Q: The target is the STAS-like domain-containing protein from Pasteurella multocida.

Its sequence: MKRKQMTNEIKIYVKDFSDDPFGRDDNDGPFNGDKFRREYLSDAFKKFDKIIVDFDGLQAFPGTSFIGSAFVGLMTIDKIPYQTILSKLEVLPKDSVYPETVKIILNTQRHLTIGRL

The starting minibinder: QDIVELVKRLLKKNKLKEYTDPDNPNRRVYVYKSEPDDWELFIIMYGDIVYVMAYDKKTGEFYDAALFPVELLQ

Computed backbone of the complex, before any changes:
């Protein structure tokens, strides 16, 4: 008898961090991508098999500095392999620019996934 | 100069590679890679919105190049 296996997942709403996130790090402002990574994403990638990040409900588009710092930092700071991030991450809303934005940024900088690049 | 005008020229000259997911027909992605220059352009269209990122290969950084309504492409 084949036992049904449930995926261990978490859903993270970016608006729970801030309605108006922007910037790379604390030099840019308090609700920046590095802080979002540290407070919401880093631990989630260690504990869960699937991480859903939902950008719905923001007052403005957070920009490449926020998105890049939050997601590329998983590879460069948290040392999580690119393929692991791809396999665990889902970005919402699907009907938005966010899934492709995150995918493009991660793919273009995937060479950073090994600590020695 | 103007990113909107650049996108219009690239679309008209068929200089863009399209990456459209058949499961998400309202979202289109176009990529332009400058062979002589060290930059790439990523153009994401969803519904009425066009978002453009530039990637500078020398610095390894992305920049928000434009965010505009699709009507500007005429």
């Amino acid at each position: 008898m084949k036992r049904k296996q449930m995926t261990n997942e978490i859903k993270i709403y970016v608006k729970d961090f801030s309605d108006d996130p922007f910037g790379r790090d604390d030099n840019d402002g308090p609700f920046n991508g590095d802080k979002f990574r540290r407070e919401y994403l880093s631990d989630a990638f260690k504990k869960f098999d699937k991480i859903i990040v939902d950008f719905d409900g923001l007052q403005a588009f957070p920009g490449t500095s926020f998105i890049g710092s939050a997601f590329v930092g998983l590879m460069t700071i948290d040392k999580i392999p690119y393929q692991t991030i791809l396999s665990k991450l889902e970005v919402l809303p699907k009907d938005s620019v966010y899934p492709e934005t995150v995918k493009i940024i991660l793919n273009t900088q995937r060479h950073l996934t090994i600590g020695r690049l | 100069q103007d990113i909107v005008e650049l996108v219009k020229r690239l679309l008209k000259k068929n200089k863009l590679k399209e990456y459209t997911d058949p499961d998400n027909p309202n979202r289109r992605v176009y990529v332009y890679k400058s062979e002589p220059d060290d930059w790439e352009l990523f153009i994401i269209m969803y519904g009425d919105i066009v978002y453009v990122m530039a990637y500078d290969k020398k610095t390894g950084e992305f920049y928000d190049a434009a965010l505009f309504p699709v009507e500007l492409l005429q």

A: All the structures and binding outcomes here are computed predictions, not measurements.

Q: What does K58E do? The binder's K58 sits in a loop, with no steady hold on the target.

A: By the model, the mutant is about as likely to bind, so the starting design remains the running best. Glutamate makes no lasting contact either, probably why reversing the charge matters little.

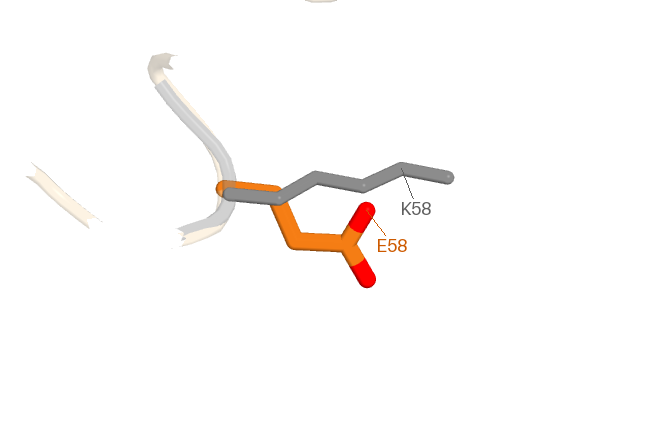
K58E, with no target residue near enough to draw; close-ups show the old side chain in gray, the new in orange and target residues in blue. In every panel, a dashed line is a polar contact in that particular model; the text follows the consensus of the predictions, so the two can differ.

Q: And A65D, on strand 4, where alanine has no stable target contact?

A: Predicted binding becomes more likely, making this the running best. D65 rests against target T64 and hydrogen-bonds to its backbone, as binder Y51 now does too. Binder D64 gives up its own bond to that backbone and its contact with target G63, while binder F62 leaves target I104. The new bonds seem to outweigh those losses.

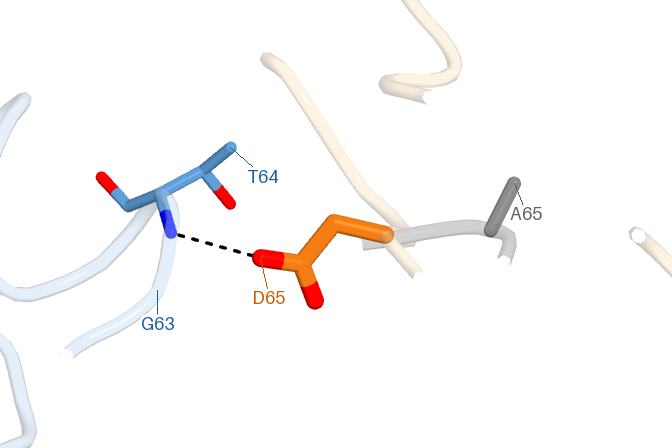
A65D beside target G63 and T64.

Q: N24H changes a loop residue that doesn't consistently reach the target. What happens?

A: The model rates it less likely to bind than the running best. Histidine only grazes target K94, which doesn't explain the drop.

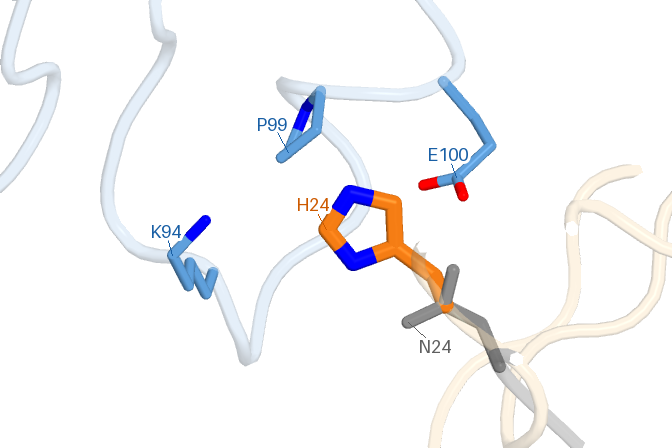
N24H with target K94, P99 and E100.

Q: What about Y46F? This strand 2 tyrosine lies against target D95 and S96.

A: Binding is less likely, by the model. Phenylalanine keeps both contacts, but binder Y51 loses its hydrogen bond to the target's T64 backbone, while binder D65 gains one to T64. The tyrosine hydroxyl may suit the polar loop around target D95.

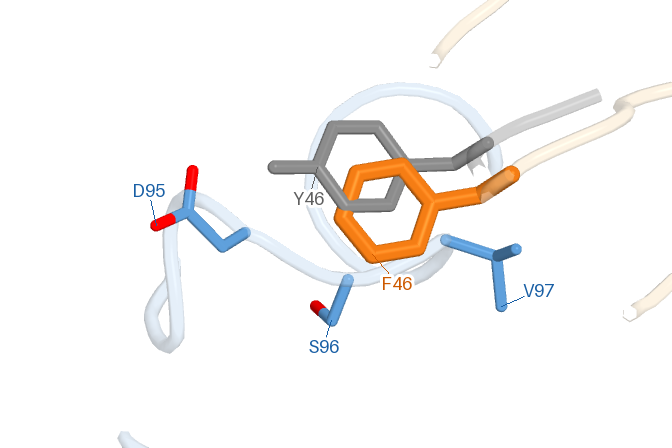
Y46F with target D95, S96 and V97.

Q: E61D shortens a strand 4 glutamate that just brushes target Q109. How does it fare?

A: Its predicted chance of binding falls. Aspartate skims target R24 and Q109, and hydrogen bonds appear from binder Y46 to the target's D95 backbone and from binder D65 to target T64. These contacts leave the decline unexplained.

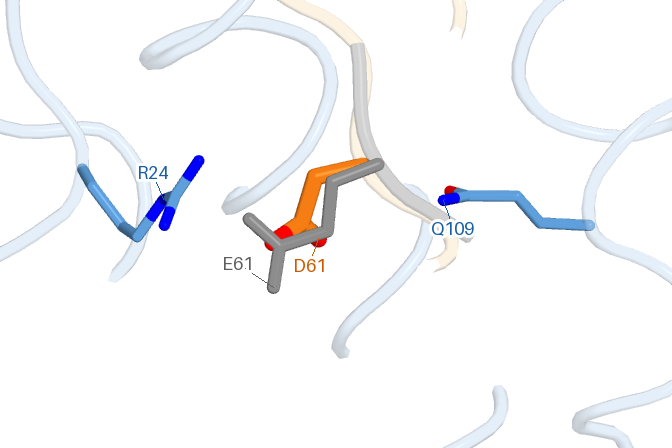
E61D near target R24 and Q109.

Q: On strand 1, binder V29 leans on target E100. What comes of V29F?

A: This mutant is far less likely to bind, by the model. The ring meets target I104 instead of E100, and binder Y51 loses its bond to the target's T64 backbone. The extra bulk may disturb how the strands sit.

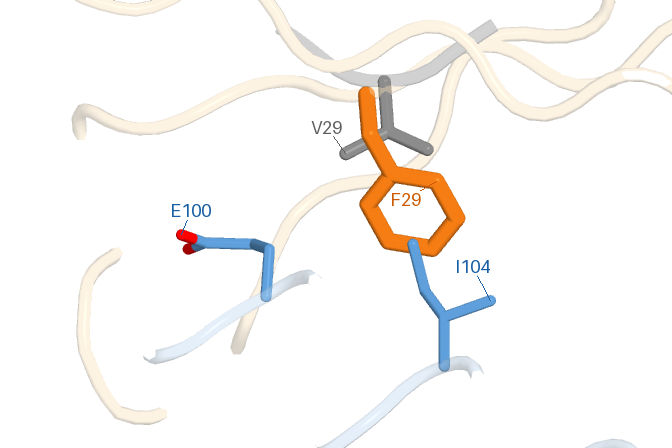
V29F with target E100 and I104.

Q: And M53W? The strand 3 methionine nestles among target T64, T101, I104 and I105.

A: The model makes binding much less likely. Tryptophan touches the same residues, but binder V29 loses target E100, while binder E61 gains a salt bridge to target R24. A large, rigid ring probably fits here less well than flexible methionine.

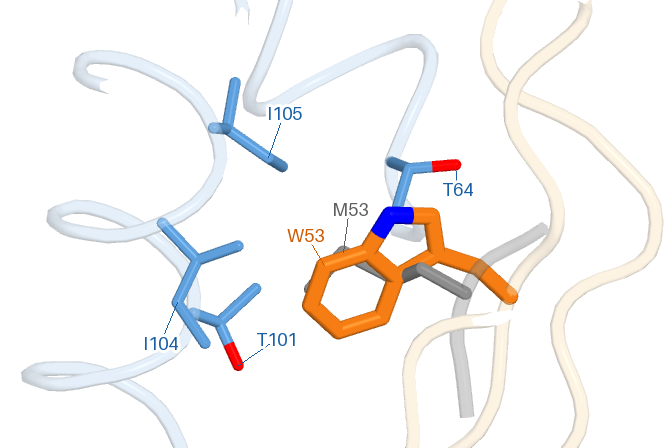
M53W among target T64, T101, I104 and I105.

Q: What does Y19R do, at a loop tyrosine with no steady partner on the target?

A: It raises the predicted likelihood of binding and joins A65D in the running best. Arginine lightly touches target N107, and binder R27 now rests on target P99. The binder's loop may settle better, though such small changes are a thin explanation.

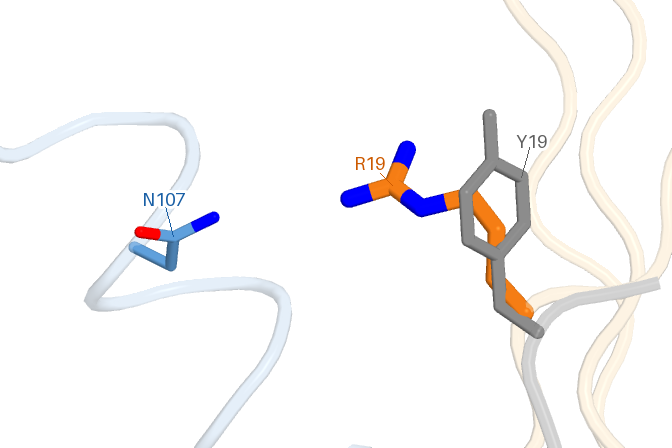
Y19R near target N107.

Q: Binder D21, in a loop, forms a salt bridge with target K103 but sits near the like-charged target E100. What about D21P?

A: The mutant comes out less likely to bind in the model. Proline contacts target E100, but the salt bridge goes, as does binder R27's contact with target P99; binder D65 adds a hydrogen bond to target T64. Losing the bridge or stiffening the loop may cost more than removing the repulsion gains.

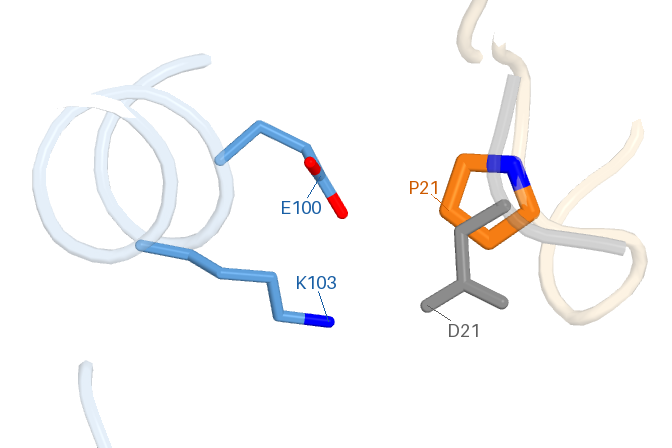
D21P with target E100 and K103.

Q: How about L67R, where strand 4 meets target F61?

A: The modelled odds of binding go down. Arginine still lies against F61, but an aromatic ring here probably pairs better with nonpolar leucine than with a charge that prefers water.

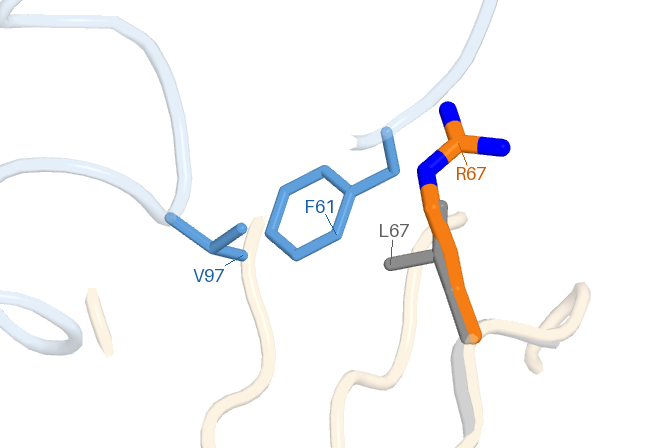
L67R with target F61 and V97.

Q: Y55N replaces a strand 3 tyrosine resting on target T108. The result?

A: Binding becomes far less likely, by the model, which cannot place the mutant reliably on the target. There are no new contacts to read, but small, polar asparagine presumably cannot cover the target's helix as the ring does.

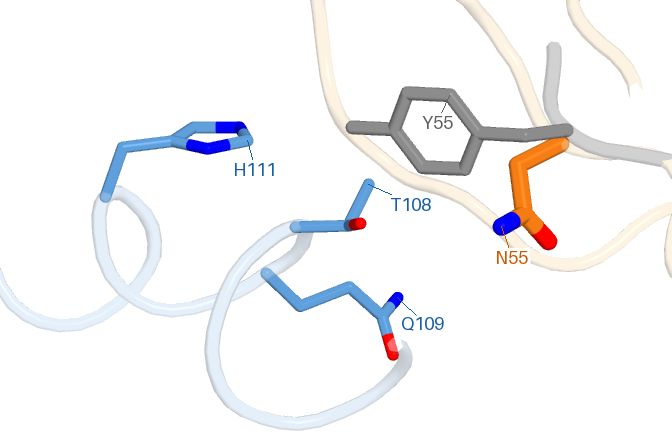
Y55N laid onto the earlier design's pose, with target T108, Q109 and H111.

Q: And F42T? This strand 2 phenylalanine touches target I104 and T108.

A: The predicted chance of binding drops sharply. No dependable bound arrangement emerges; threonine is probably too short to replace the ring's hydrophobic contact.

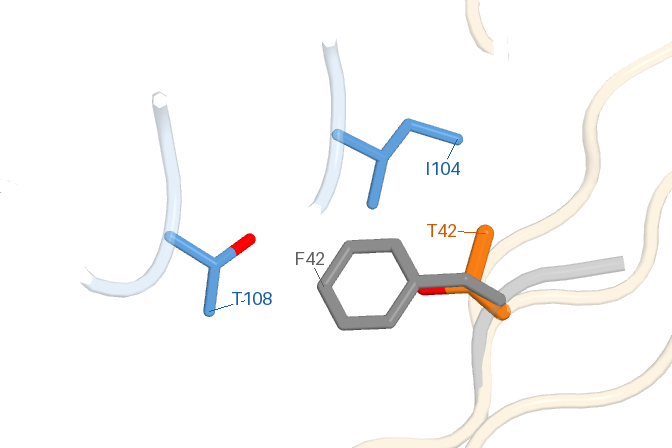
F42T overlaid on the earlier design's pose, with target I104 and T108.

Q: Binder I44, also on strand 2, sits against target V97, E100, T101 and I104. What does I44R do?

A: The model finds it far less likely to bind and leaves its position uncertain. Although target E100 offers an opposite charge, burying a long, charged side chain beside V97 and I104 is likely costly.

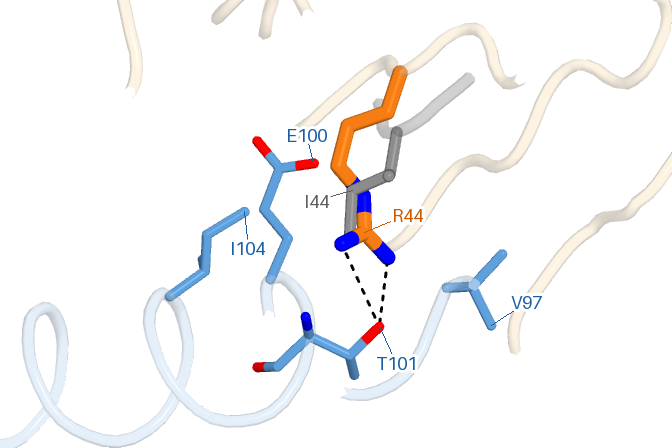
I44R with target V97, E100, T101 and I104.

Q: What about I44S, putting a small residue against that same patch?

A: It too is much less likely to bind by the model, with no trustworthy placement. Arginine and serine differ greatly in size, so together they suggest a need for isoleucine's nonpolar bulk.

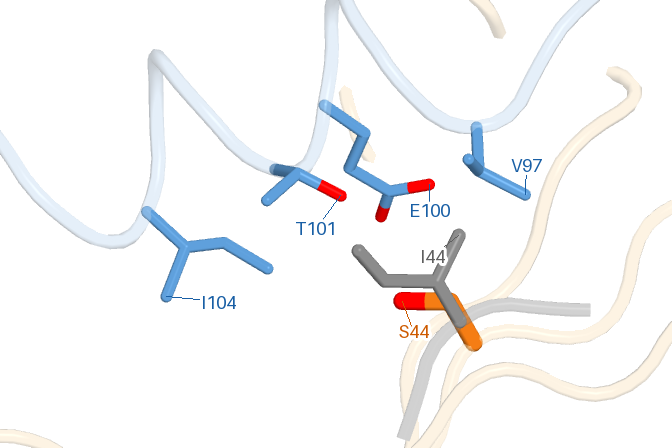
I44S with target V97, E100, T101 and I104.

Q: A66K alters a strand 4 alanine with no regular target contact. What follows?

A: The mutant is more likely to bind, by the model, so A66K joins A65D and Y19R in the running best. Lysine has no steady partner on the target either, so contacts don't account for the gain.

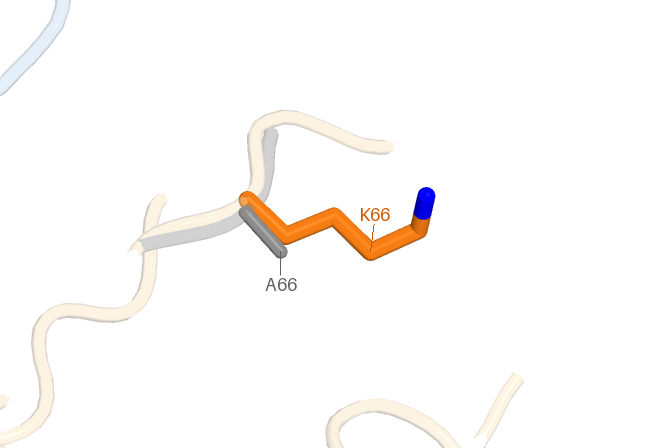
A66K, with no target residue close enough to show.

Q: Binder Y46 now hydrogen-bonds to target D95 and lies against D95 and S96. How does Y46T do?

A: Compared with the running best, predicted binding is less likely. Threonine bonds to the target's D95 backbone, and its packing shifts to S96 and V97. Taken with Y46F, this suggests that both ring and hydroxyl matter.

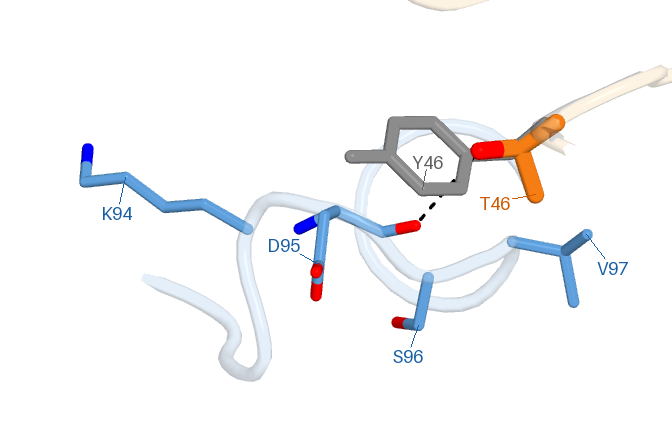
Y46T with target K94, D95, S96 and V97.

Q: And M53I, at the methionine touching target T64, T101, I104 and I105?

A: The modelled likelihood of binding falls steeply. Isoleucine keeps target T64 and T101 but misses I104 and I105, and binder F42 loses target T108. The salt bridge to target E100 passes from binder R27 to R19, while R27 bonds to the target's S96 backbone. With tryptophan also disfavored, the site seems to need reach without much width.

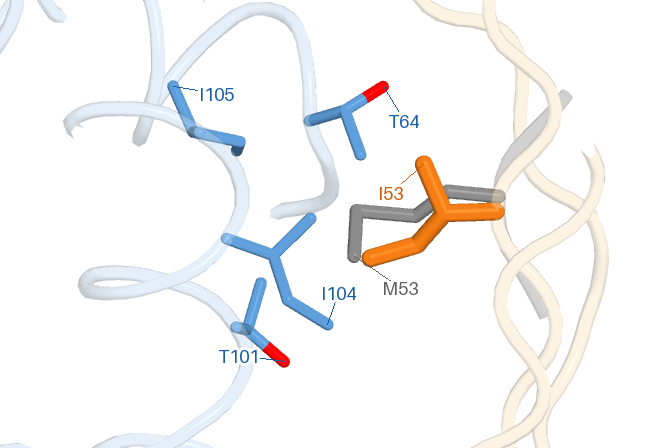
M53I among target T64, T101, I104 and I105.

Q: Which design is best overall?

A: The one carrying Y19R, A65D and A66K. By the model, it is far more likely to bind than the start, and its interface is confidently predicted.

Its sequence: QDIVELVKRLLKKNKLKERTDPDNPNRRVYVYKSEPDDWELFIIMYGDIVYVMAYDKKTGEFYDDKLFPVELLQ

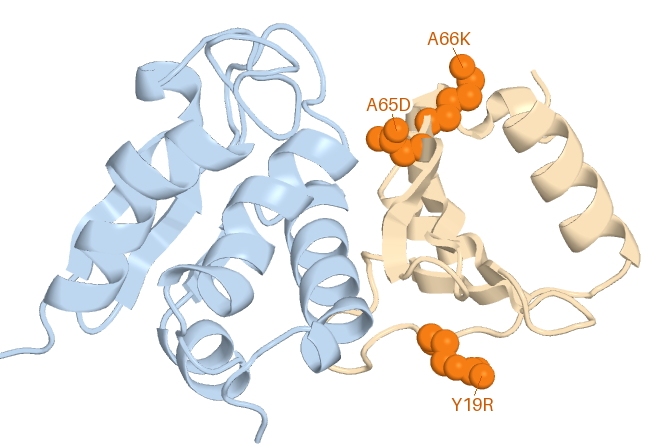
The final complex, with the target pale blue, the binder pale orange and side chains that differ from the start as orange spheres.

Q: What does this target want from a binder?

A: The predictions favor a largely nonpolar strand surface against the target's helical stretch from V97 to Q109. On the binder, that means aromatic rings at 42 and 55, isoleucine at 44, slender methionine at 53 and compact valine at 29. Binder L67 covers target F61, and binder Y51 and F62 add aromatic contacts, though no edit tests those two.

Around this core, the predictions favor polar partners: binder D65 for the target's T64 backbone, Y46 for target D95 and D21 for target K103, alongside the untested salt bridge from binder R27 to target E100. They disfavor shrinking the core rings to small polar residues, charging positions 44 or 67, and putting large rings at 29 or 53. Every predicted gain comes at a position with no steady target contact beforehand, so such sites are worth exploring, although N24H shows that they can carry a cost too.